# Reading side-chain swaps in a minibinder against a DUF2913 protein

The surface at issue is a largely helical face of a DUF2913 family protein from Yersiniaceae, bordered by loops and a little strand. It mixes aliphatic and aromatic side chains with polar and charged ones, and a 63-residue minibinder is modelled against it. Every structure and outcome described here is computed rather than measured.

Target sequence: MSRYPTYQNIDVKLKSHLAYVRRSCSGDIRQQSDLFRLTYTLESLKTLGWRNELVTPAEWDSGAFDGVGPAVYVIKAALQSAFTNQGRLITPLAFKVAGDTQTVVEALTINNLTANGSGNIVTLKPQP

Starting binder: MTIRERWKKIMLEVVEVKRLFLERFGIDLENLNISVSFDSLEEKLKEAKKELKKLEKEKKAKQ

Here is the predicted structure of the unmutated complex.
């Protein structure tokens, strides 16, 4: 029975979300959500000296990413709209790469994400 | 601490903070868990916890 009549689905929703989070942290990387695998990949690249940044569309269009060291950039709004609340990727998500794009593609692919590189853009694609 | 262990810690905190906002104020923090780094997620959590305390104080002041 729900504790809050107006919010009776909240208790079920929160329990489901908690169970999901616990499963996503405990199992084989291949069984984790797309969001977990993306975050894991970016944190792994960070240990190799990569930076990752959220940018605006204006910053993305400006091309002002000539920083020292390798980096990955993504539009904040695109990141937020690309995932469900459970962390499943539902639209393609583009990253601008300052540095070796193949390193980024390989890192994503090792963690079972589907990614393509073209020029300095790496695009993460939803899996069927 | 490993990346996996840090992820677990952060995401459990995300779930708890989302729970408190929903249960106490009916506010759904839909995008709290979406970021590109653990440091960014932890800063979002810190900010959310400050806002939670502010809202709780305002609620008590009206009682």
């Amino acid at each position: 029975m729900s504790r809050y009549p107006t919010y009776q689905n909240i208790d079920v929703k929160l329990k489901s979300h908690l169970a999901y989070v616990r499963r996503s942290c405990s199992g084989d990387i291949r069984q984790q959500s797309d969001l977990f695998r993306l975050t894991y990949t970016l944190e792994s690249l960070k240990t190799l000296g990569w930076r990752n940044e959220l940018v605006t569309p204006a910053e993305w269009d400006s091309g002002a990413f000539d920083g020292v060291g390798p980096a990955v950039y993504v539009i904040k709004a695109a990141l937020q709209s690309a995932f469900t609340n459970q962390g499943r990727l539902i639209t393609p998500l583009a990253f601008k790469v300052a540095g070796d794009t193949q390193t980024v593609v390989e890192a994503l692919t090792i963690n079972n994400l589907t990614a393509n590189g073209s020029g300095n853009i790496v695009t993460l694609k939803p899996q069927p | 601490m490993t990346i996996r262990e840090r992820w677990k810690k952060i995401m459990l905190e995300v779930v708890e903070v989302k729970r408190l906002f929903l249960e106490r104020f009916g506010i759904d923090l839909e995008n709290l868990n979406i970021s590109v780094s653990f440091d960014s997620l932890e800063e979002k959590l810190k900010e959310a916890k400050k806002e939670l305390k502010k809202l709780e104080k305002e609620k008590k002041a009206k009682q």

Each variant makes one or more swaps in the template, meaning the best binder so far, and is compared with it. The first template is the starting binder, whose position on the target is uncertain in the prediction.

## 1. V15->E

V15->E is predicted to be deleterious. It replaces a small hydrophobic side chain in the binder's first helix with an acid. Neither version docks convincingly, so no particular contact can be blamed.

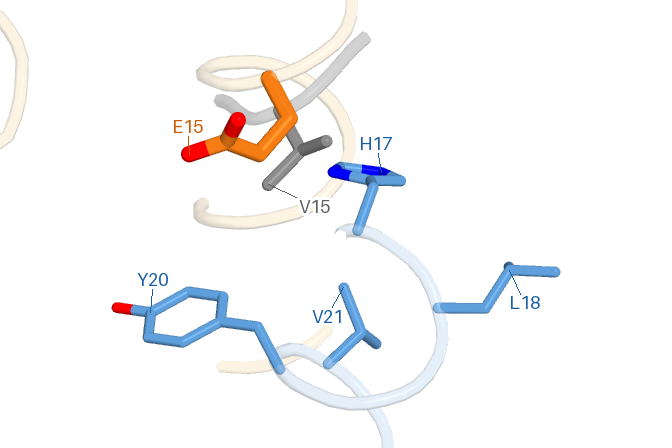
V15->E with target H17, L18, Y20 and V21; in the close-ups, old side chains are gray, new ones orange and target residues blue. Throughout, dashed lines are the polar contacts of just the one model drawn; only those that persist from model to model count as bonds in the text.

## 2. S37->Q

S37->Q is computed to be unfavorable. Glutamine adds a longer polar side chain at the end of the binder's loop, but the placement stays uncertain and offers no explanation.

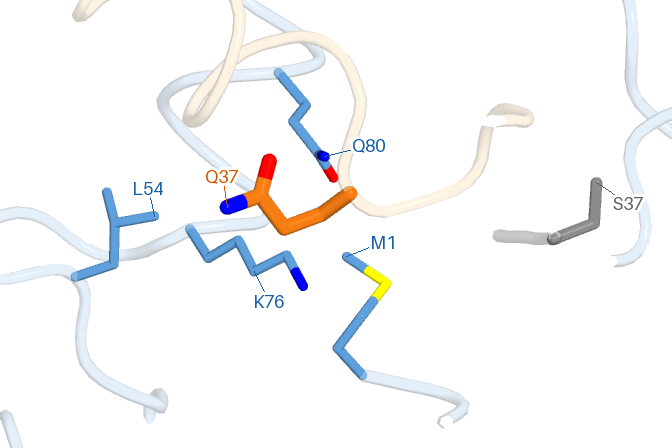
S37->Q with target M1, L54, K76 and Q80, the old binder superimposed on the new pose.

## 3. E30->L + I34->G

The loop pair E30->L + I34->G is predicted to be neutral. The new L30 finds no lasting partner, while G34, lacking a side chain, only grazes target L79 and Q80. The starting binder remains the template.

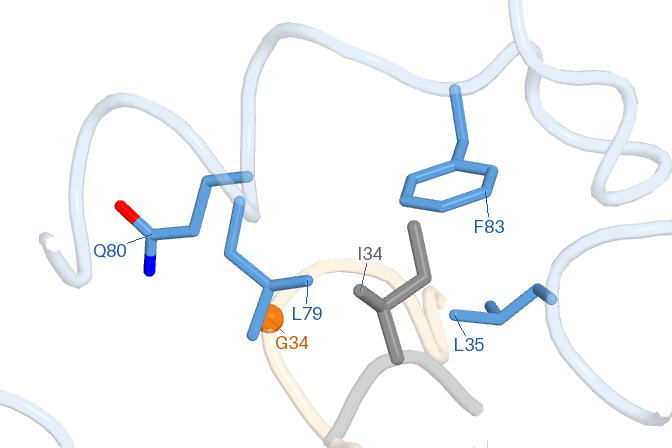
I34->G with target L35, L79, Q80 and F83.

## 4. K8->M + R19->W + S37->R

Together, K8->M + R19->W + S37->R are computed to be unfavorable. Two positive charges in the first helix give way to hydrophobic groups, and the loop gains a positive charge. The added hydrophobic surface does not produce a defined binding mode.

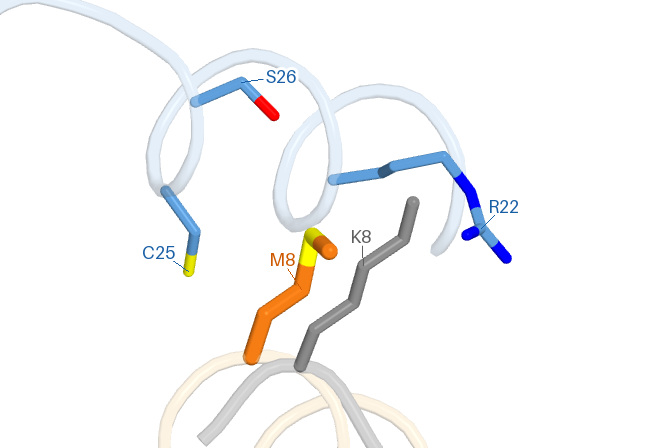
K8->M with target R22, C25 and S26.

## 5. D39->N

For D39->N, the prediction is neutral. An amide of similar size replaces an acid in the binder's second helix. With docking unresolved before and after, this says little about the value of the charge.

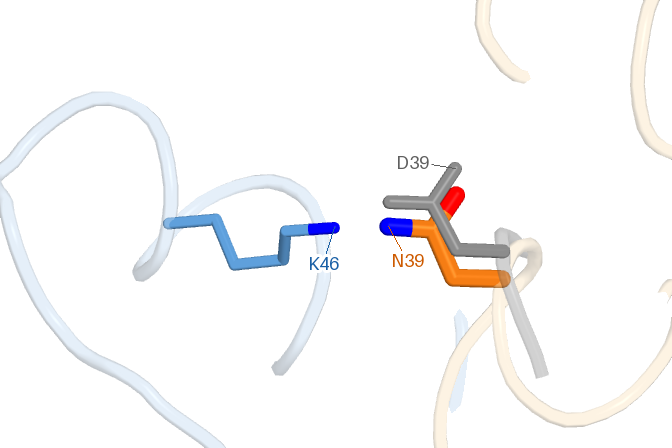
D39->N with target K46.

## 6. F38->G

F38->G is predicted to be deleterious. It removes an aromatic ring at the start of the second helix and loosens the backbone. Either change could matter, but there are no dependable contacts to distinguish them.

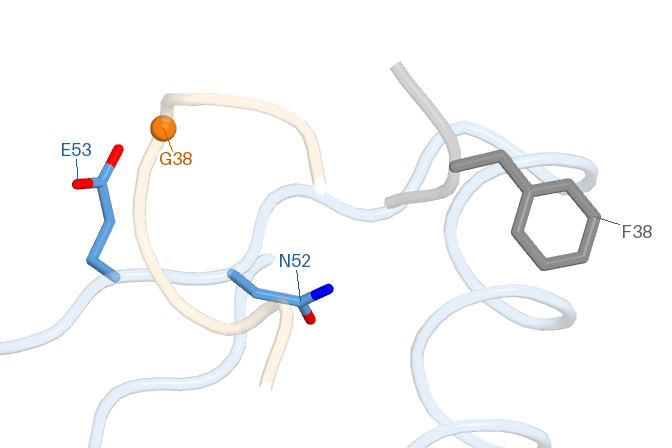
F38->G with target N52 and E53, the old binder superimposed on the new pose.

## 7. V15->Q + D28->E

V15->Q + D28->E comes out as unfavorable in the computation. The first helix gains an amide, a loop acid grows longer, and the pose remains unsettled. As in variant 1, binder position 15 turns polar, hinting that it prefers a hydrophobic residue, though the second swap could also be responsible.

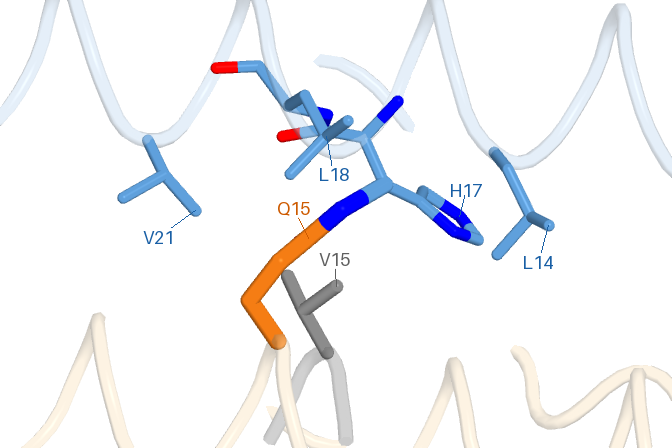
V15->Q with target L14, H17, L18 and V21.

## 8. N33->H

N33->H is predicted to be beneficial. The binder now takes a defined position, with H33 in its loop resting against target H17 and hydrogen bonding to the backbone of target N85. Histidine offers both a flat ring and polar nitrogens, which plausibly lets it link a target helix to a target loop better than asparagine can. This variant becomes the template.

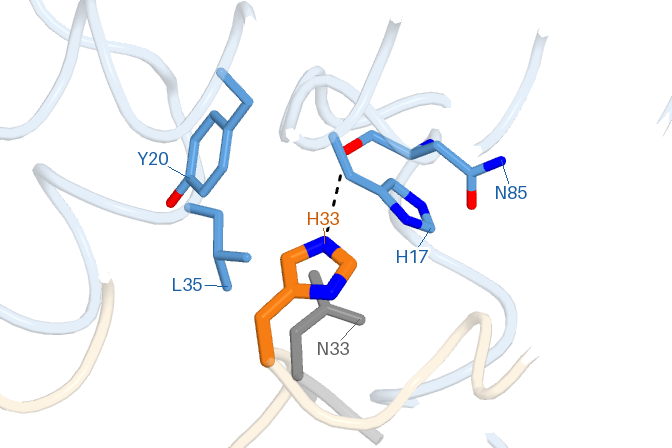
N33->H with target H17, Y20, L35 and N85.

## 9. L22->I + D28->N

The computed effect of L22->I + D28->N is neutral. In the first helix, L22 lies against target I10, and isoleucine reaches target L14 as well. In the loop, D28 only brushes target K13, and asparagine has no consistent contact. These modest changes preserve the hydrophobic pairing, and neither swap is kept.

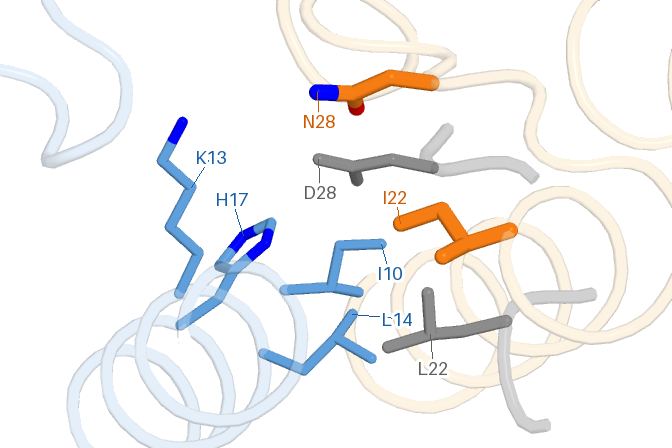
L22->I + D28->N with target I10, K13, L14 and H17.

## 10. N31->G + S40->D

N31->G + S40->D is predicted to be strongly beneficial. In the second helix, S40 has only a glancing contact with target L54, whereas D40 forms a salt bridge with target K76. In the loop, N31 skims target Q80, and G31 skims both Q80 and N85.

Elsewhere, binder R4 gains contact with target S26 and I29, and binder I34 with target Q80, while binder V36 leaves target L54. The charge pair may help, and glycine may let the loop settle, but their contributions cannot be separated. Both swaps enter the template.

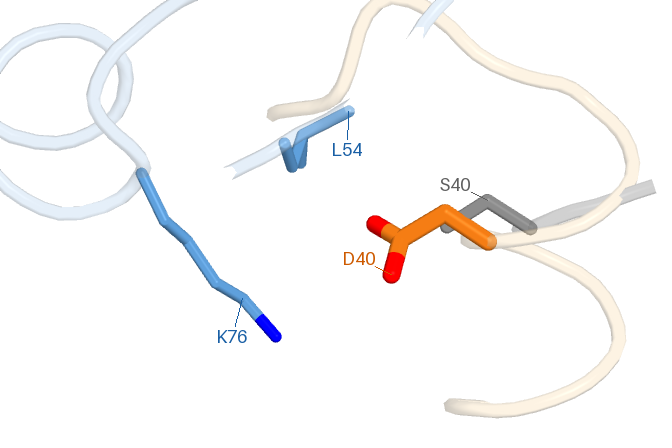
S40->D with target L54 and K76.

## 11. M11->W + I34->T + D40->I

M11->W + I34->T + D40->I is computed to be highly unfavorable. In the template, binder M11 touches target V21, binder I34 nestles against target L79, Q80 and F83, and binder D40 pairs with target K76. The variant has no reliable placement at all. Extra bulk, a more polar loop and the missing acid are all possible causes.

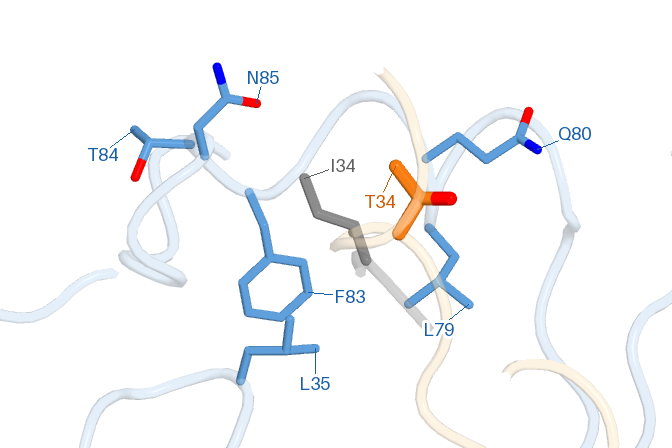
I34->T with target L35, L79, Q80, F83, T84 and N85.

## 12. S37->N

On its own, S37->N is predicted to be deleterious. Serine makes light contact with target E43, K46, N52 and L54. Asparagine lies against target N52 and L54 and hydrogen bonds to N52, including its backbone. These contacts do not explain the decline: a richer local network need not improve the whole complex.

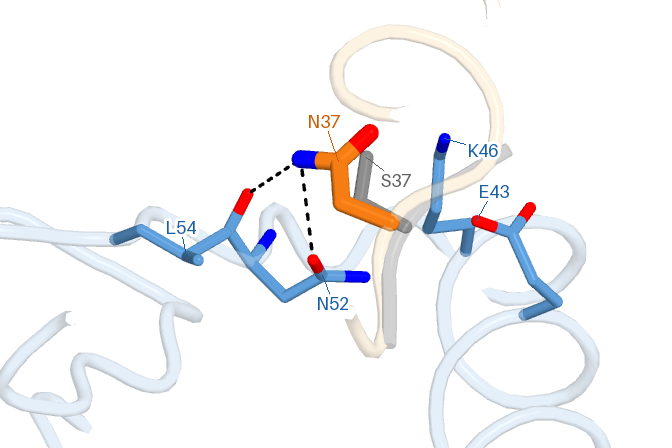
S37->N with target E43, K46, N52 and L54.

## 13. L12->M + E30->K + F38->Y

A large unfavorable effect is computed for L12->M + E30->K + F38->Y. Binder E30 forms a salt bridge with target K13 and a hydrogen bond with target N85, and lysine keeps neither. M12 has less contact with target V21 than leucine does, and binder R4 loses target S26. Y38 retains phenylalanine's contacts with target T39 and E43.

Reversing the charge near a target lysine is a plausible culprit, but it is not isolated. Removing E30 is part of neutral variant 3, so any importance it has may depend on the template.

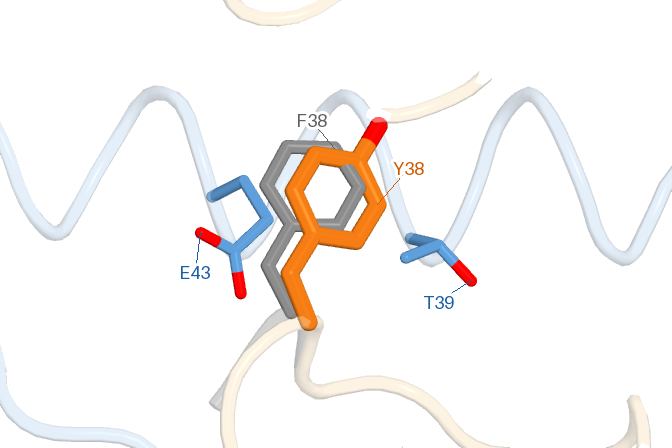
F38->Y with target T39 and E43.

## 14. W7->A + S37->T + D39->E

W7->A + S37->T + D39->E is predicted to be severely deleterious. The template's W7, in the first helix, spreads across target Y20, S24, F36 and T39 and hydrogen bonds to S24. Its D39 forms a salt bridge with target K46, and its S37 touches the target only lightly. After the swaps, the docking becomes uncertain. Alanine cannot fill the space of an indole ring, making it the leading suspect, although the two milder swaps may contribute.

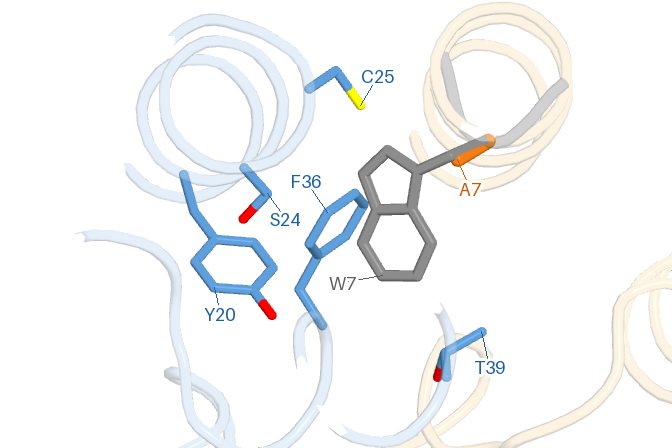
W7->A with target Y20, S24, C25, F36 and T39.

## 15. I3->Y + R4->M + S37->Y

The computation finds I3->Y + R4->M + S37->Y strongly unfavorable. Binder I3 sits against target Y40, E43 and S44; tyrosine leaves S44, adds target F36 and T39, and hydrogen bonds to the target backbone. Binder R4 contacts target S26 and I29 and hydrogen bonds to the G27 backbone; methionine instead meets target C25 and F36.

Binder Y37 leans on target N52 and L54, and the salt bridge from binder D40 to target K76 disappears. The new contacts apparently fail to make up for those displaced.

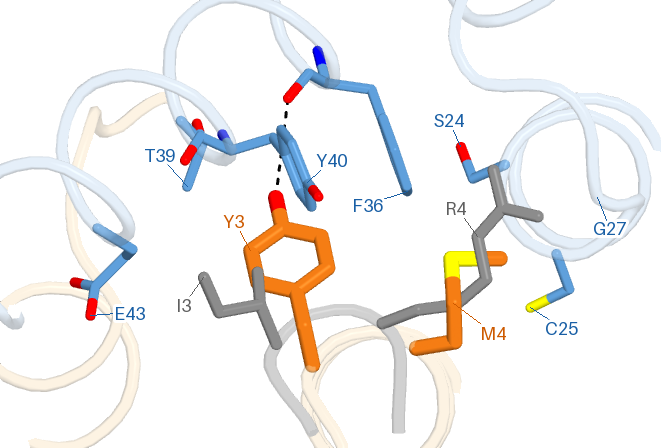
R4->M + I3->Y with target S24, C25, G27, F36, T39, Y40 and E43.

## 16. M11->K + L22->I

M11->K + L22->I is predicted to be markedly deleterious. K11 still touches target V21, but brings a charge to a hydrophobic contact. Where L22 rests on target I10 and L14, isoleucine only grazes L14. The binder shifts, and its R4 loses target S26 and I29. Since L22->I is tolerated in variant 9, suspicion falls on the lysine, though that comparison involves another template and partner swap.

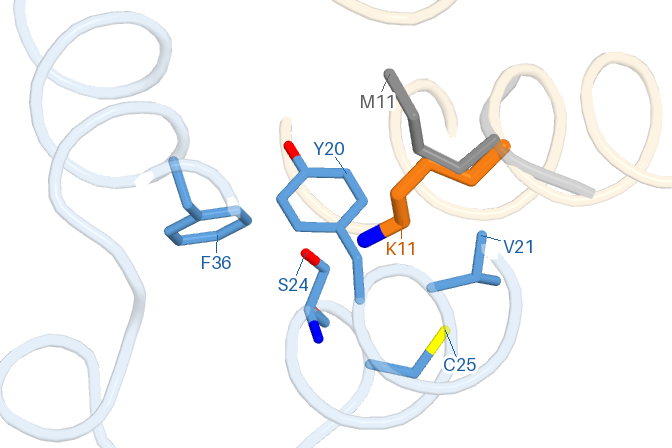
M11->K with target Y20, V21, S24, C25 and F36.

## 17. L12->F

L12->F is predicted to be neutral. Leucine contacts target V21, and the larger ring also reaches target L18, R22 and C25, while binder R4 loses target I29. This spot on the first helix seems to have room for an aromatic group without rewarding it. The template keeps leucine.

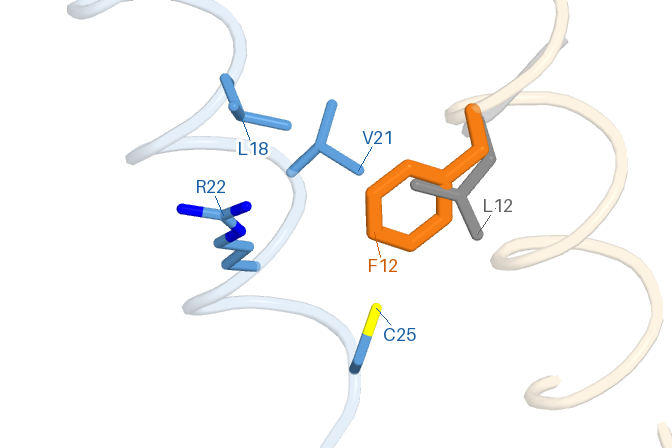
L12->F with target L18, V21, R22 and C25.

## 18. S35->N + S37->N + F38->L

S35->N + S37->N + F38->L is computed to be favorable. Binder position 35 trades a backbone hydrogen bond to target T39 for light contacts with target T39, L54 and L79. N37 replaces serine's glancing contacts with hydrogen bonds to target K46 and the N52 backbone. L38 preserves the packing against target T39 and E43 and the backbone hydrogen bond to E43.

Binder R6 gains a salt bridge with target E43, though it also nears the like-charged target K46. Binder W7 gains target V21 but loses target T39 and its hydrogen bond to S24. Binder D40 no longer pairs with target K76.

S37->N alone is predicted to be deleterious, so its neighbors may reposition it usefully or simply outweigh its cost. All three swaps pass into the template.

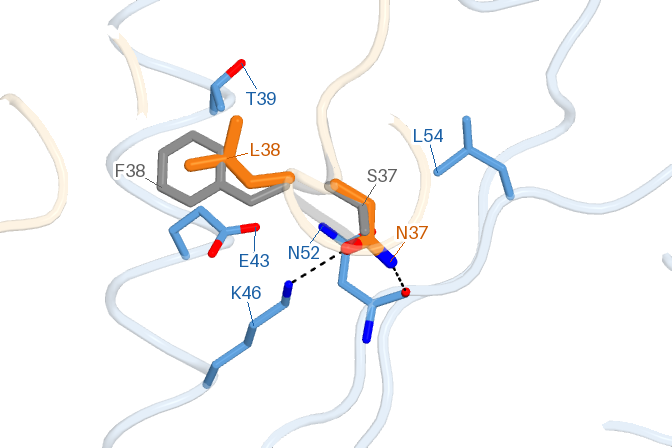
S37->N + F38->L with target T39, E43, K46, N52 and L54.

## 19. I3->P + W7->F + K8->E

For I3->P + W7->F + K8->E, the prediction is strongly deleterious. Proline reduces binder I3's contacts with target Y40, E43 and S44 to a faint touch on Y40. Compared with W7, phenylalanine keeps target S24 and F36 and gains T39, but gives up Y20, V21 and C25. Binder E8 meets target C25 just as lysine does, while binder N37 loses its hydrogen bond to target K46. Thinner packing at the start of the first helix is a likely cause, and the template stands.

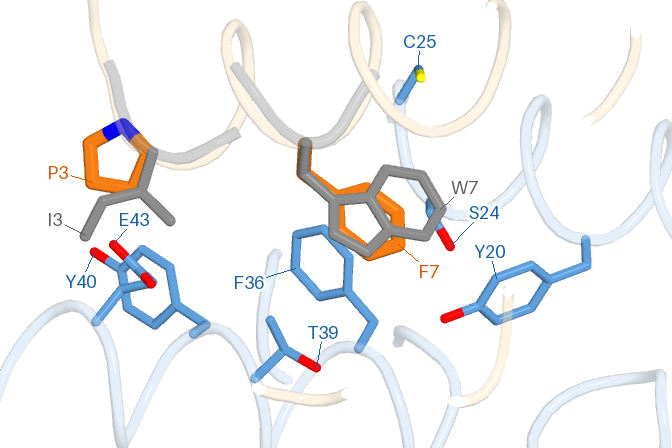
W7->F + I3->P with target Y20, S24, C25, F36, T39, Y40 and E43.

## What the target wants from a binder

The best design is variant 18, carrying N31->G + N33->H + S35->N + S37->N + F38->L + S40->D. It has a confidently modelled interface and is predicted to be far better than the starting binder.

Final binder: MTIRERWKKIMLEVVEVKRLFLERFGIDLEGLHINVNLDDLEEKLKEAKKELKKLEKEKKAKQ

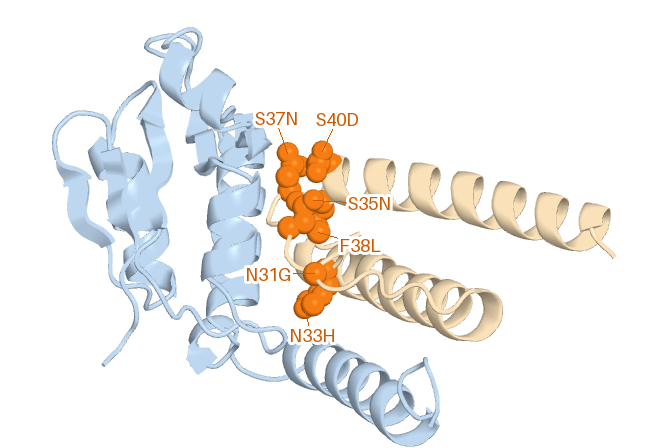
The whole final complex, with the target pale blue, the binder pale orange and side chains that differ from the start as orange spheres.

Along the binder's first helix, the predictions favor a large aromatic at position 7, where tryptophan covers target Y20, V21, S24, C25 and F36. Binder I3 sits by target Y40, and binder R4 reaches the target G27 backbone. Hydrophobic residues at binder positions 11, 12, 15 and 22 follow target V21, H17, L14 and I10.

In the binder's loop, they favor histidine at 33, between target H17 and N85, the only gain traced to a single swap. Aliphatic I34 and V36 cover the patch around target L79. Binder G31 and N37 hydrogen bond to target Q80 and to K46 and N52, respectively, though each is supported only in combination.

Complementary charges complete the modelled interface: binder R6 with target E43, binder D28 with target K13, and binder D39 with target K46. Binder D40 arrives with a large predicted gain, but its salt bridge does not persist.

The predictions argue against making binder position 15 polar and, from combined swaps only, against shrinking W7, charging position 11 or reversing the charge at 30. They also caution against choosing a swap for its added contacts alone, since the same side chain can appear in a losing variant and a winning one, depending on its neighbors.